A nanobody against a SWIB/MDM2 domain protein

The surface covered by the binder was a largely hydrophobic face of a SWIB/MDM2 domain-containing protein from Sphingomonadales, formed by several helices and edged by a loop. The binder was a nanobody of 125 residues. Nothing here rests on a binding measurement: every structure and every outcome was computed.

Target sequence: MAKQVKVDKTNPDAVHQQIEVSPELAAVVGEGPMARGEVVSKIWDYIRKHKLQAEDDGREIEPDETLAKVVGDKRLSMFQMTAKVNAHIRSPGQEGGGKR

Starting design: QVQLQESGGGTVQPGGSLKLSCSAAPELNFSWFDAGWFRQAPGQEREFVAGINWGGRRTYYADSVKGRFTISRDNAMNAVYLQMNSVKAEDTAVYYCAARPPGGPLSDEDEYYYWGQGTQVTVSS

Numbering runs sequentially along each chain and follows no antibody scheme. The target's helices supplied V40, I43, W44, M78, F79, T82 and V85, with V15 and G37 toward one side and R48 and the loop residues G58 and R59 toward the other. In each round, a script mutated the best binder so far, called the incumbent, and the result was compared with that incumbent.

1. The binder was changed by F33P+Y113P. F33, in CDR1, had rested against target M78 and F79, and Y113, in CDR3, against target G58, R59 and M78. What followed for predicted binding was severe impairment, and the starting design stayed. The mutant could not be placed on the target with confidence. Proline lacks a broad aromatic face and constrains the backbone, so either mutation could have been responsible.

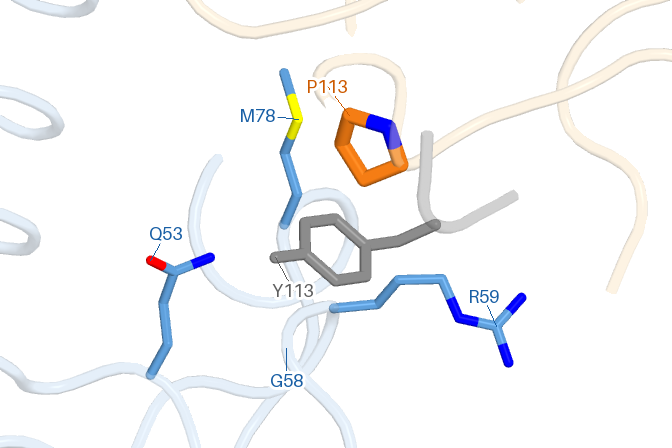
Y113P beside target Q53, G58, R59 and M78, with the old side chain gray, the new one orange and target residues blue. Throughout, dashed lines are the polar contacts of just the one model drawn; a bond that most other predictions lack is treated as absent in the text.

2. The next round made W32H+Y113H. W32, in CDR1, had lain among target V40, I43, T82 and V85, while Y113 bridged the target's loop and M78. The pair was predicted to hurt binding badly and was dropped. Again no reliable binding arrangement emerged. Histidine is smaller and more polar than either original residue and probably covered these surfaces poorly, though the two effects could not be separated.

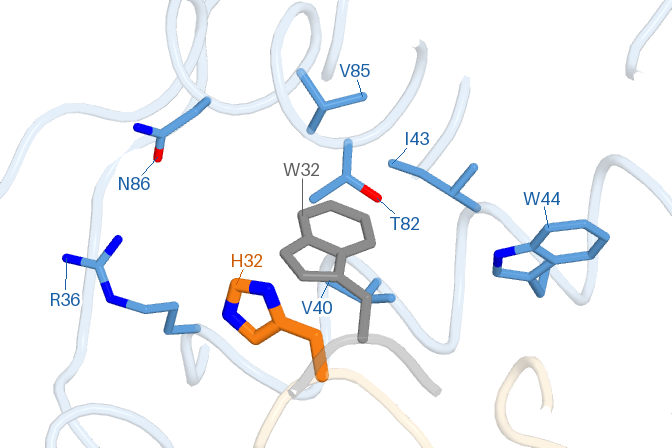
W32H among target V40, I43, W44, T82 and V85.

3. R100Y+Y114V altered CDR3, where R100 had sat near the like charge of target R48 and Y114 had touched target R59, M78 and F79. With these mutations, predicted affinity fell, and they were discarded. Y100 made no lasting contact, and V114 kept R59 and F79 but lost M78. Binder Y113 came away from the target's loop, although W32 gained target N86 and W54 gained target V40. Any relief of charge repulsion may have been outweighed by the shorter reach of valine.

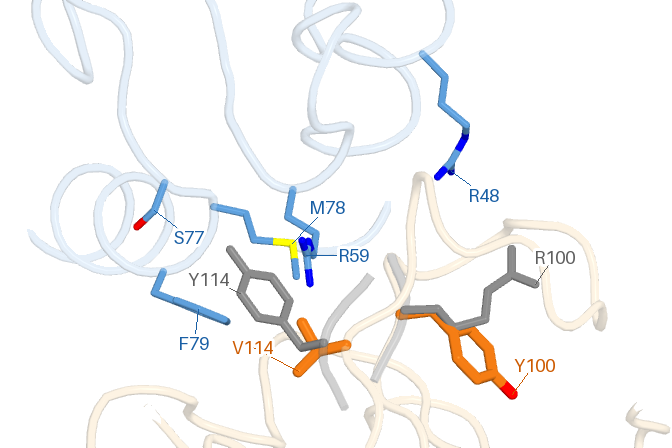
R100Y+Y114V near target R48, R59, M78 and F79.

4. W54H replaced a CDR2 tryptophan that had leaned on target V15 and G37. Computed target engagement improved, and this design became the incumbent. H54 retained G37 but not V15, and the binder's framework residue V2 lost target F79. These contacts did not explain the gain. Possibly a smaller, more polar ring was easier to accommodate beside the helix carrying G37.

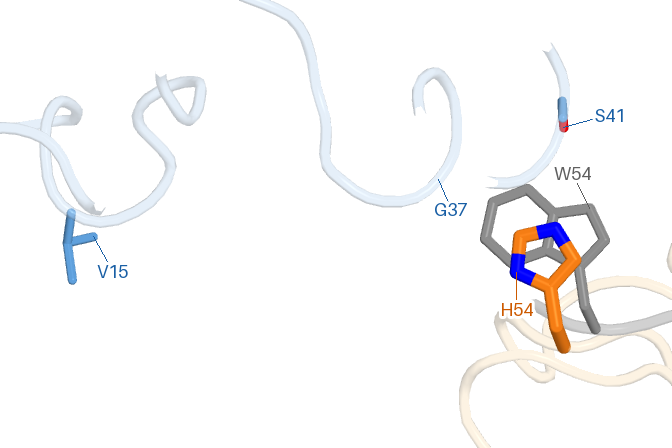
W54H beside target V15, G37 and S41.

5. F33N+Y114F changed two aromatic residues. In the incumbent, F33 had met target M78, F79 and T82, and Y114 had met target R59, M78 and F79. The predicted consequence was weaker binding, so neither mutation was kept. F114 preserved the tyrosine's contacts, whereas N33 had no consistent partner. This pointed to position 33 as the likelier cause, since a short polar amide is a poor match for methionine and phenylalanine.

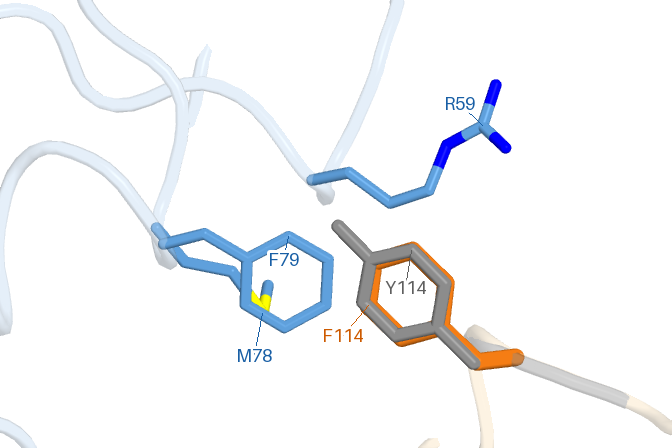
Y114F against target R59, M78 and F79, with the old binder superimposed on the new pose.

6. F33L+Y113F came next. F33 had the same target neighbours as before, and Y113 had hydrogen-bonded to target Q53 besides touching G58, R59 and M78. In the model, the pair did great harm to binding and was rejected. L33 reached only F79. F113 stayed by the loop but lost M78 and, having no hydroxyl, the hydrogen bond. Hydrophobic character alone was apparently not enough for at least one of these positions.

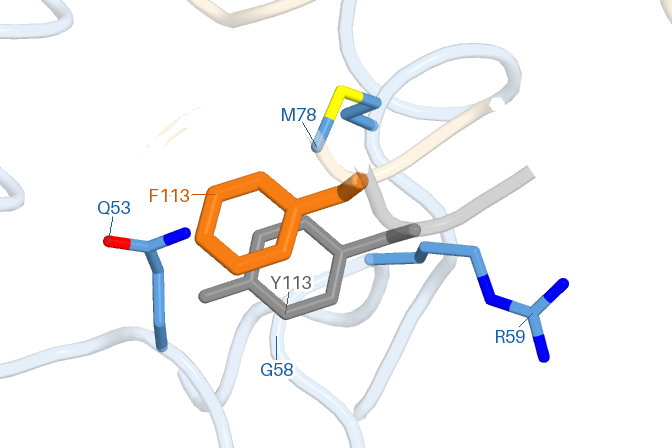
Y113F beside target Q53, G58, R59 and M78.

7. G103I+Y113D altered a CDR3 glycine that had only grazed target R48, together with the tyrosine held between target Q53 and M78. Expected affinity dropped steeply, and the incumbent stood. No dependable complex was obtained. Aspartate might seem a natural partner for target R59, but it has neither the ring nor the reach of tyrosine. Isoleucine could also have strained a loop shaped around glycine.

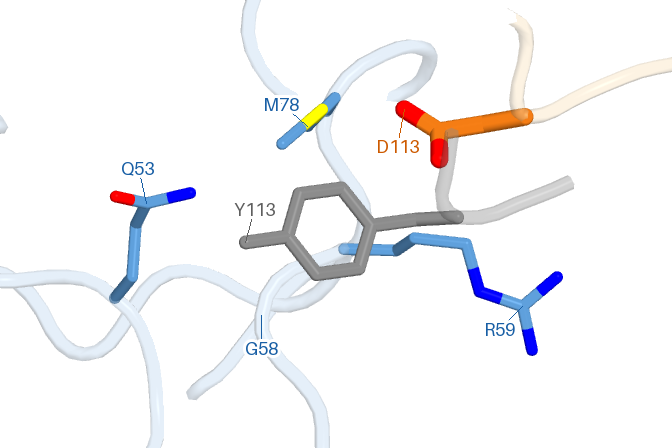
Y113D beside target Q53, G58, R59 and M78.

8. S31L enlarged a CDR1 residue that had had no regular contact with the target. Predicted engagement was comparable to that of the incumbent, which remained in place. L31 did reach target A14 and V15. Perhaps these small side chains at the rim offered too little surface to bury for the new contacts to matter.

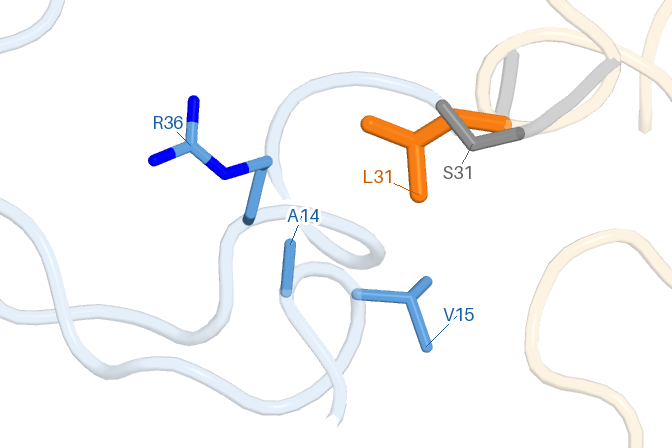
S31L near target A14, V15 and R36, with the old binder superimposed on the new pose.

9. S31L+P102V changed the same idle serine along with a CDR3 proline, which had touched target V40 and W44 and made a backbone hydrogen bond to target R48. What followed was an enhancement of predicted binding, and both mutations entered the incumbent. L31 met target A14 and R36, and V102 kept the proline's contacts. The binder settled into a different position, with W32 and F33 now against target W44 and a backbone hydrogen bond between W32 and W44. Binder E111 lost a salt bridge to target R48, and Y114 lost target M78. Since S31L alone had been neutral, the gain probably needed P102V, by itself or with the leucine. Releasing the proline's constraint may have let the loops close around W44.

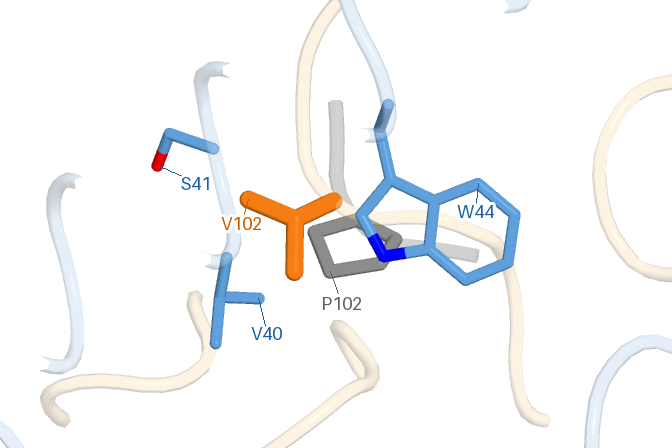
P102V against target V40, S41 and W44.

10. L31P+G55A followed. L31 had contacted target A14 and R36, and G55, in CDR2, had brushed target V15 and H16. The pair was predicted to hurt binding and was set aside. P31 only skimmed target V40, and A55 found no stable partner. Binder W32 lost target W44, and binder R57 lost target H16. A proline immediately before W32 may have distorted CDR1, but a contribution from the alanine could not be excluded.

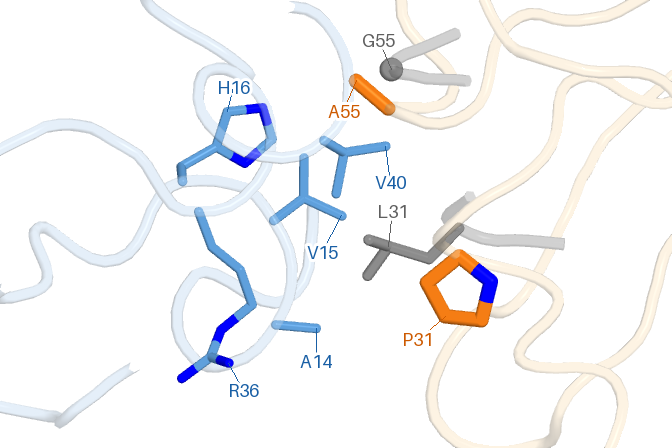
L31P+G55A near target A14, V15, H16, R36 and V40.

11. W32L replaced the tryptophan that had spanned target V40, I43, W44, T82 and V85. Modelled affinity fell sharply, and W32 was retained. Leucine reached only V40 and T82, and the backbone hydrogen bond to W44 disappeared. As the binder repositioned, L31 lost target R36, F33 lost target W44 and H54 lost target V40. The return of the contacts made by binder E111 and Y114 before round 9 did not compensate. This single mutation suggested that the site needed a large ring system to fill it and hold the neighbouring residues in place.

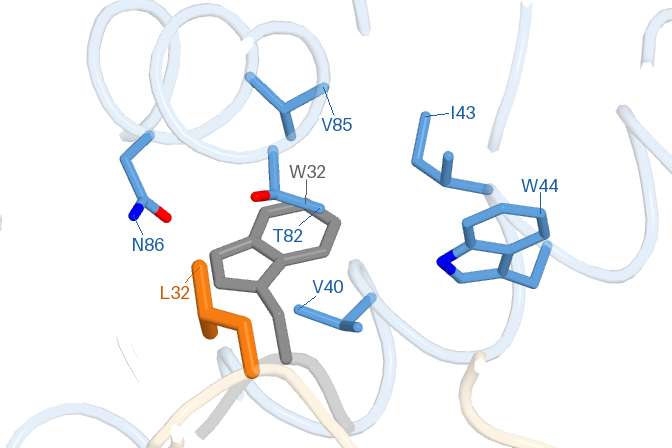
W32L among target V40, I43, W44, T82 and V85.

12. R100G+P101G removed two CDR3 side chains. R100 had had no persistent target contact, while P101 had rested on target W44 and M78. Computed engagement was reduced, and the mutations were not adopted. G101 made a backbone hydrogen bond to target R48 but gave up the proline's hydrophobic contacts. Binder E111 paired with R48 again, and W44 gained binder Y113 while losing W32. The missing proline ring and the flexibility of adjacent glycines were both plausible causes.

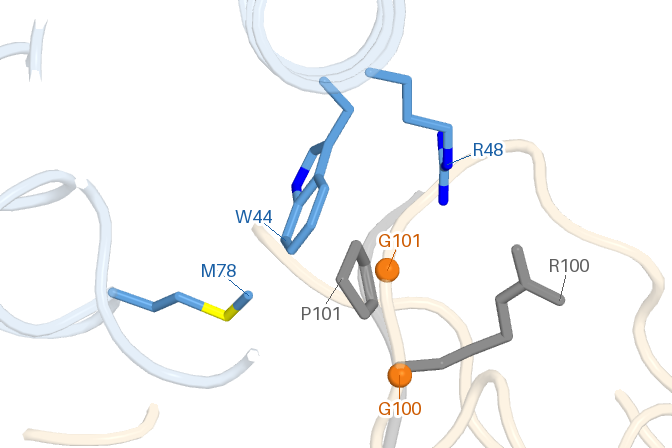
R100G+P101G near target W44, R48 and M78.

13. The binder was changed by Y113W, at the tyrosine that had bonded to target Q53 and touched G58, R59 and M78. The predicted result was a large impairment, so tyrosine stayed. W113 remained against G58 and R59, made a backbone hydrogen bond to R59 and reached target W44, but lost Q53 and M78. Binder W32 lost W44 and P101 lost M78, although G55 gained a backbone hydrogen bond to target H16. The bulkier ring seemingly disturbed its neighbours while failing to replace the tyrosine hydroxyl.

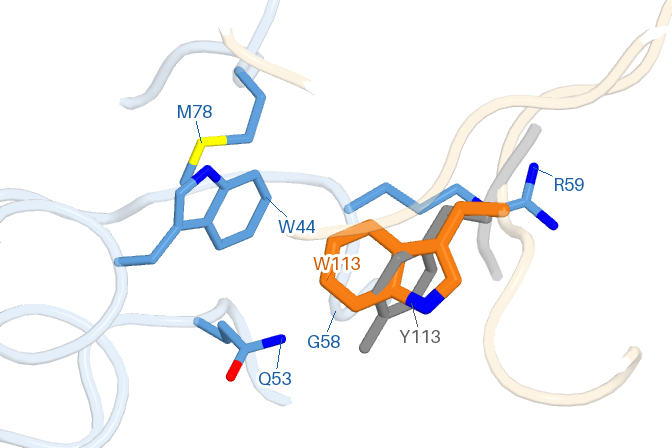
Y113W among target W44, Q53, G58, R59 and M78.

14. R57K exchanged a CDR2 arginine that had lain against target H16 and hydrogen-bonded to it. The mutation seemed not to matter for predicted binding and was not carried forward. K57 kept only a glancing contact with H16, while binder E27 picked up target F79. The peripheral hydrogen bond was probably worth little, as is common where water competes for the same groups.

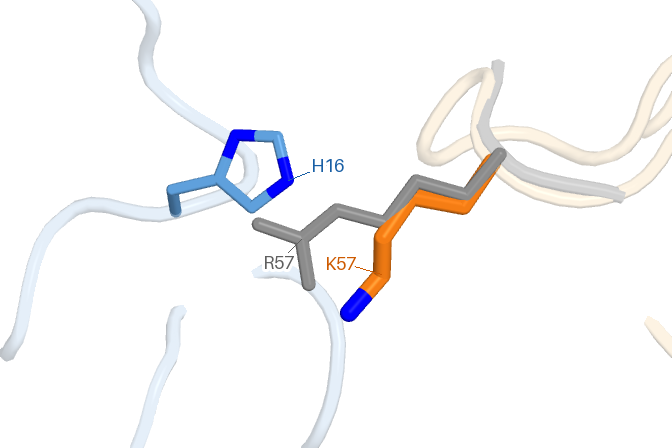
R57K beside target H16.

15. G55S+Y114F changed the glycine that had lightly touched target V15 and H16 and the tyrosine that by then contacted target R59 and F79. Predicted affinity climbed, and this design became the incumbent. S55 settled against V15, F114 recovered target M78, and binder E27 gained F79. Better coverage at either end of the interface could have explained the gain, as neither mutation was tested alone. The result also supported the suspicion that F33N had caused the loss in round 5.

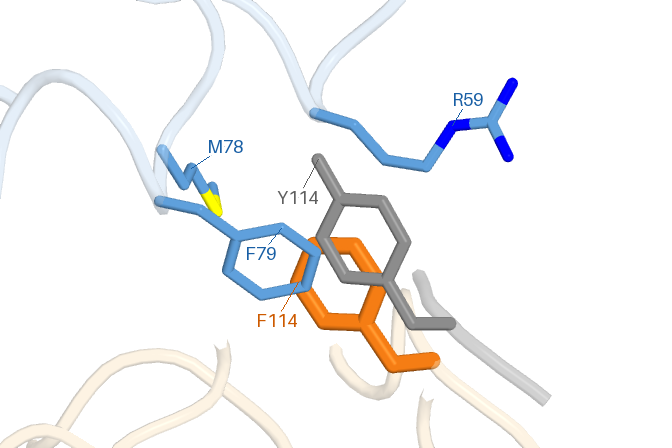
Y114F against target R59, M78 and F79.

16. L28V+V102E altered L28, in CDR1, which had touched target F79, and V102, which had contacted target V40, S41 and W44. Computed engagement was comparable, and the incumbent was kept. V28 still met F79. E102 gave up V40 and W44 but hydrogen-bonded to S41, and the backbone bond to target R48 survived. Binder E27 lost F79, H54 lost a hydrogen bond to the backbone of target G37, and R57 no longer lay against target H16. The new polar contact may have offset these losses.

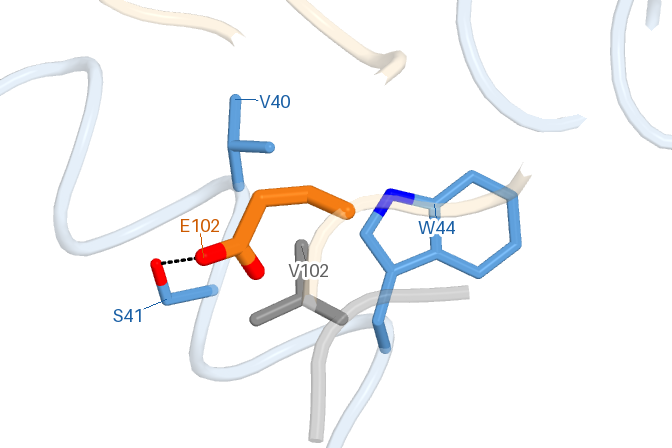
V102E beside target V40, S41 and W44.

The best design was the incumbent from round 15, carrying S31L+W54H+G55S+P102V+Y114F. It was predicted to bind far better than the starting design, with a confidently modelled interface.

Final design: QVQLQESGGGTVQPGGSLKLSCSAAPELNFLWFDAGWFRQAPGQEREFVAGINHSGRRTYYADSVKGRFTISRDNAMNAVYLQMNSVKAEDTAVYYCAARPVGGPLSDEDEYYFWGQGTQVTVSS

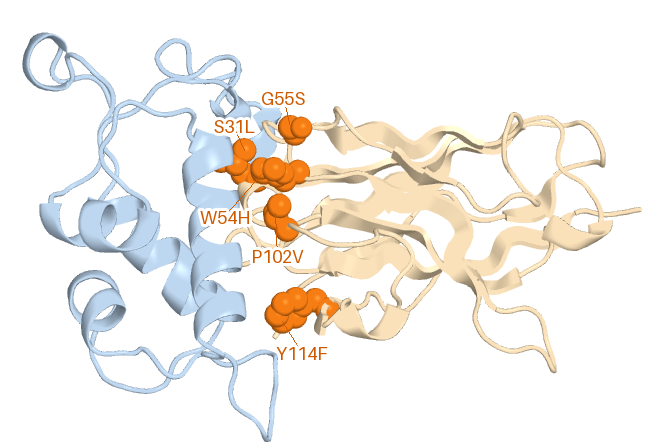
The final complex, with the target pale blue, the binder pale orange and the side chains that differ from the start as orange spheres.

The predictions favored tryptophan at binder position 32, filling the site among target V40, I43, W44, T82 and V85, and tyrosine at 113, lying along the target's loop and M78 with a hydrogen bond to Q53. Every design that replaced either was predicted to bind far worse. On the less direct evidence of paired mutations, they also favored F33, P101 and F114 to cover target W44, M78 and F79.

At binder position 54, they preferred histidine to tryptophan, and in the final model it hydrogen-bonded to target S41 and the backbone of G37. L31 with V102, and S55 with F114, were favored as pairs, while positions 28, 57 and 102 appeared to allow some variation. The models argued against shrinking the central aromatic residues, enlarging Y113, putting proline into CDR1 or replacing R100 and P101 with glycines.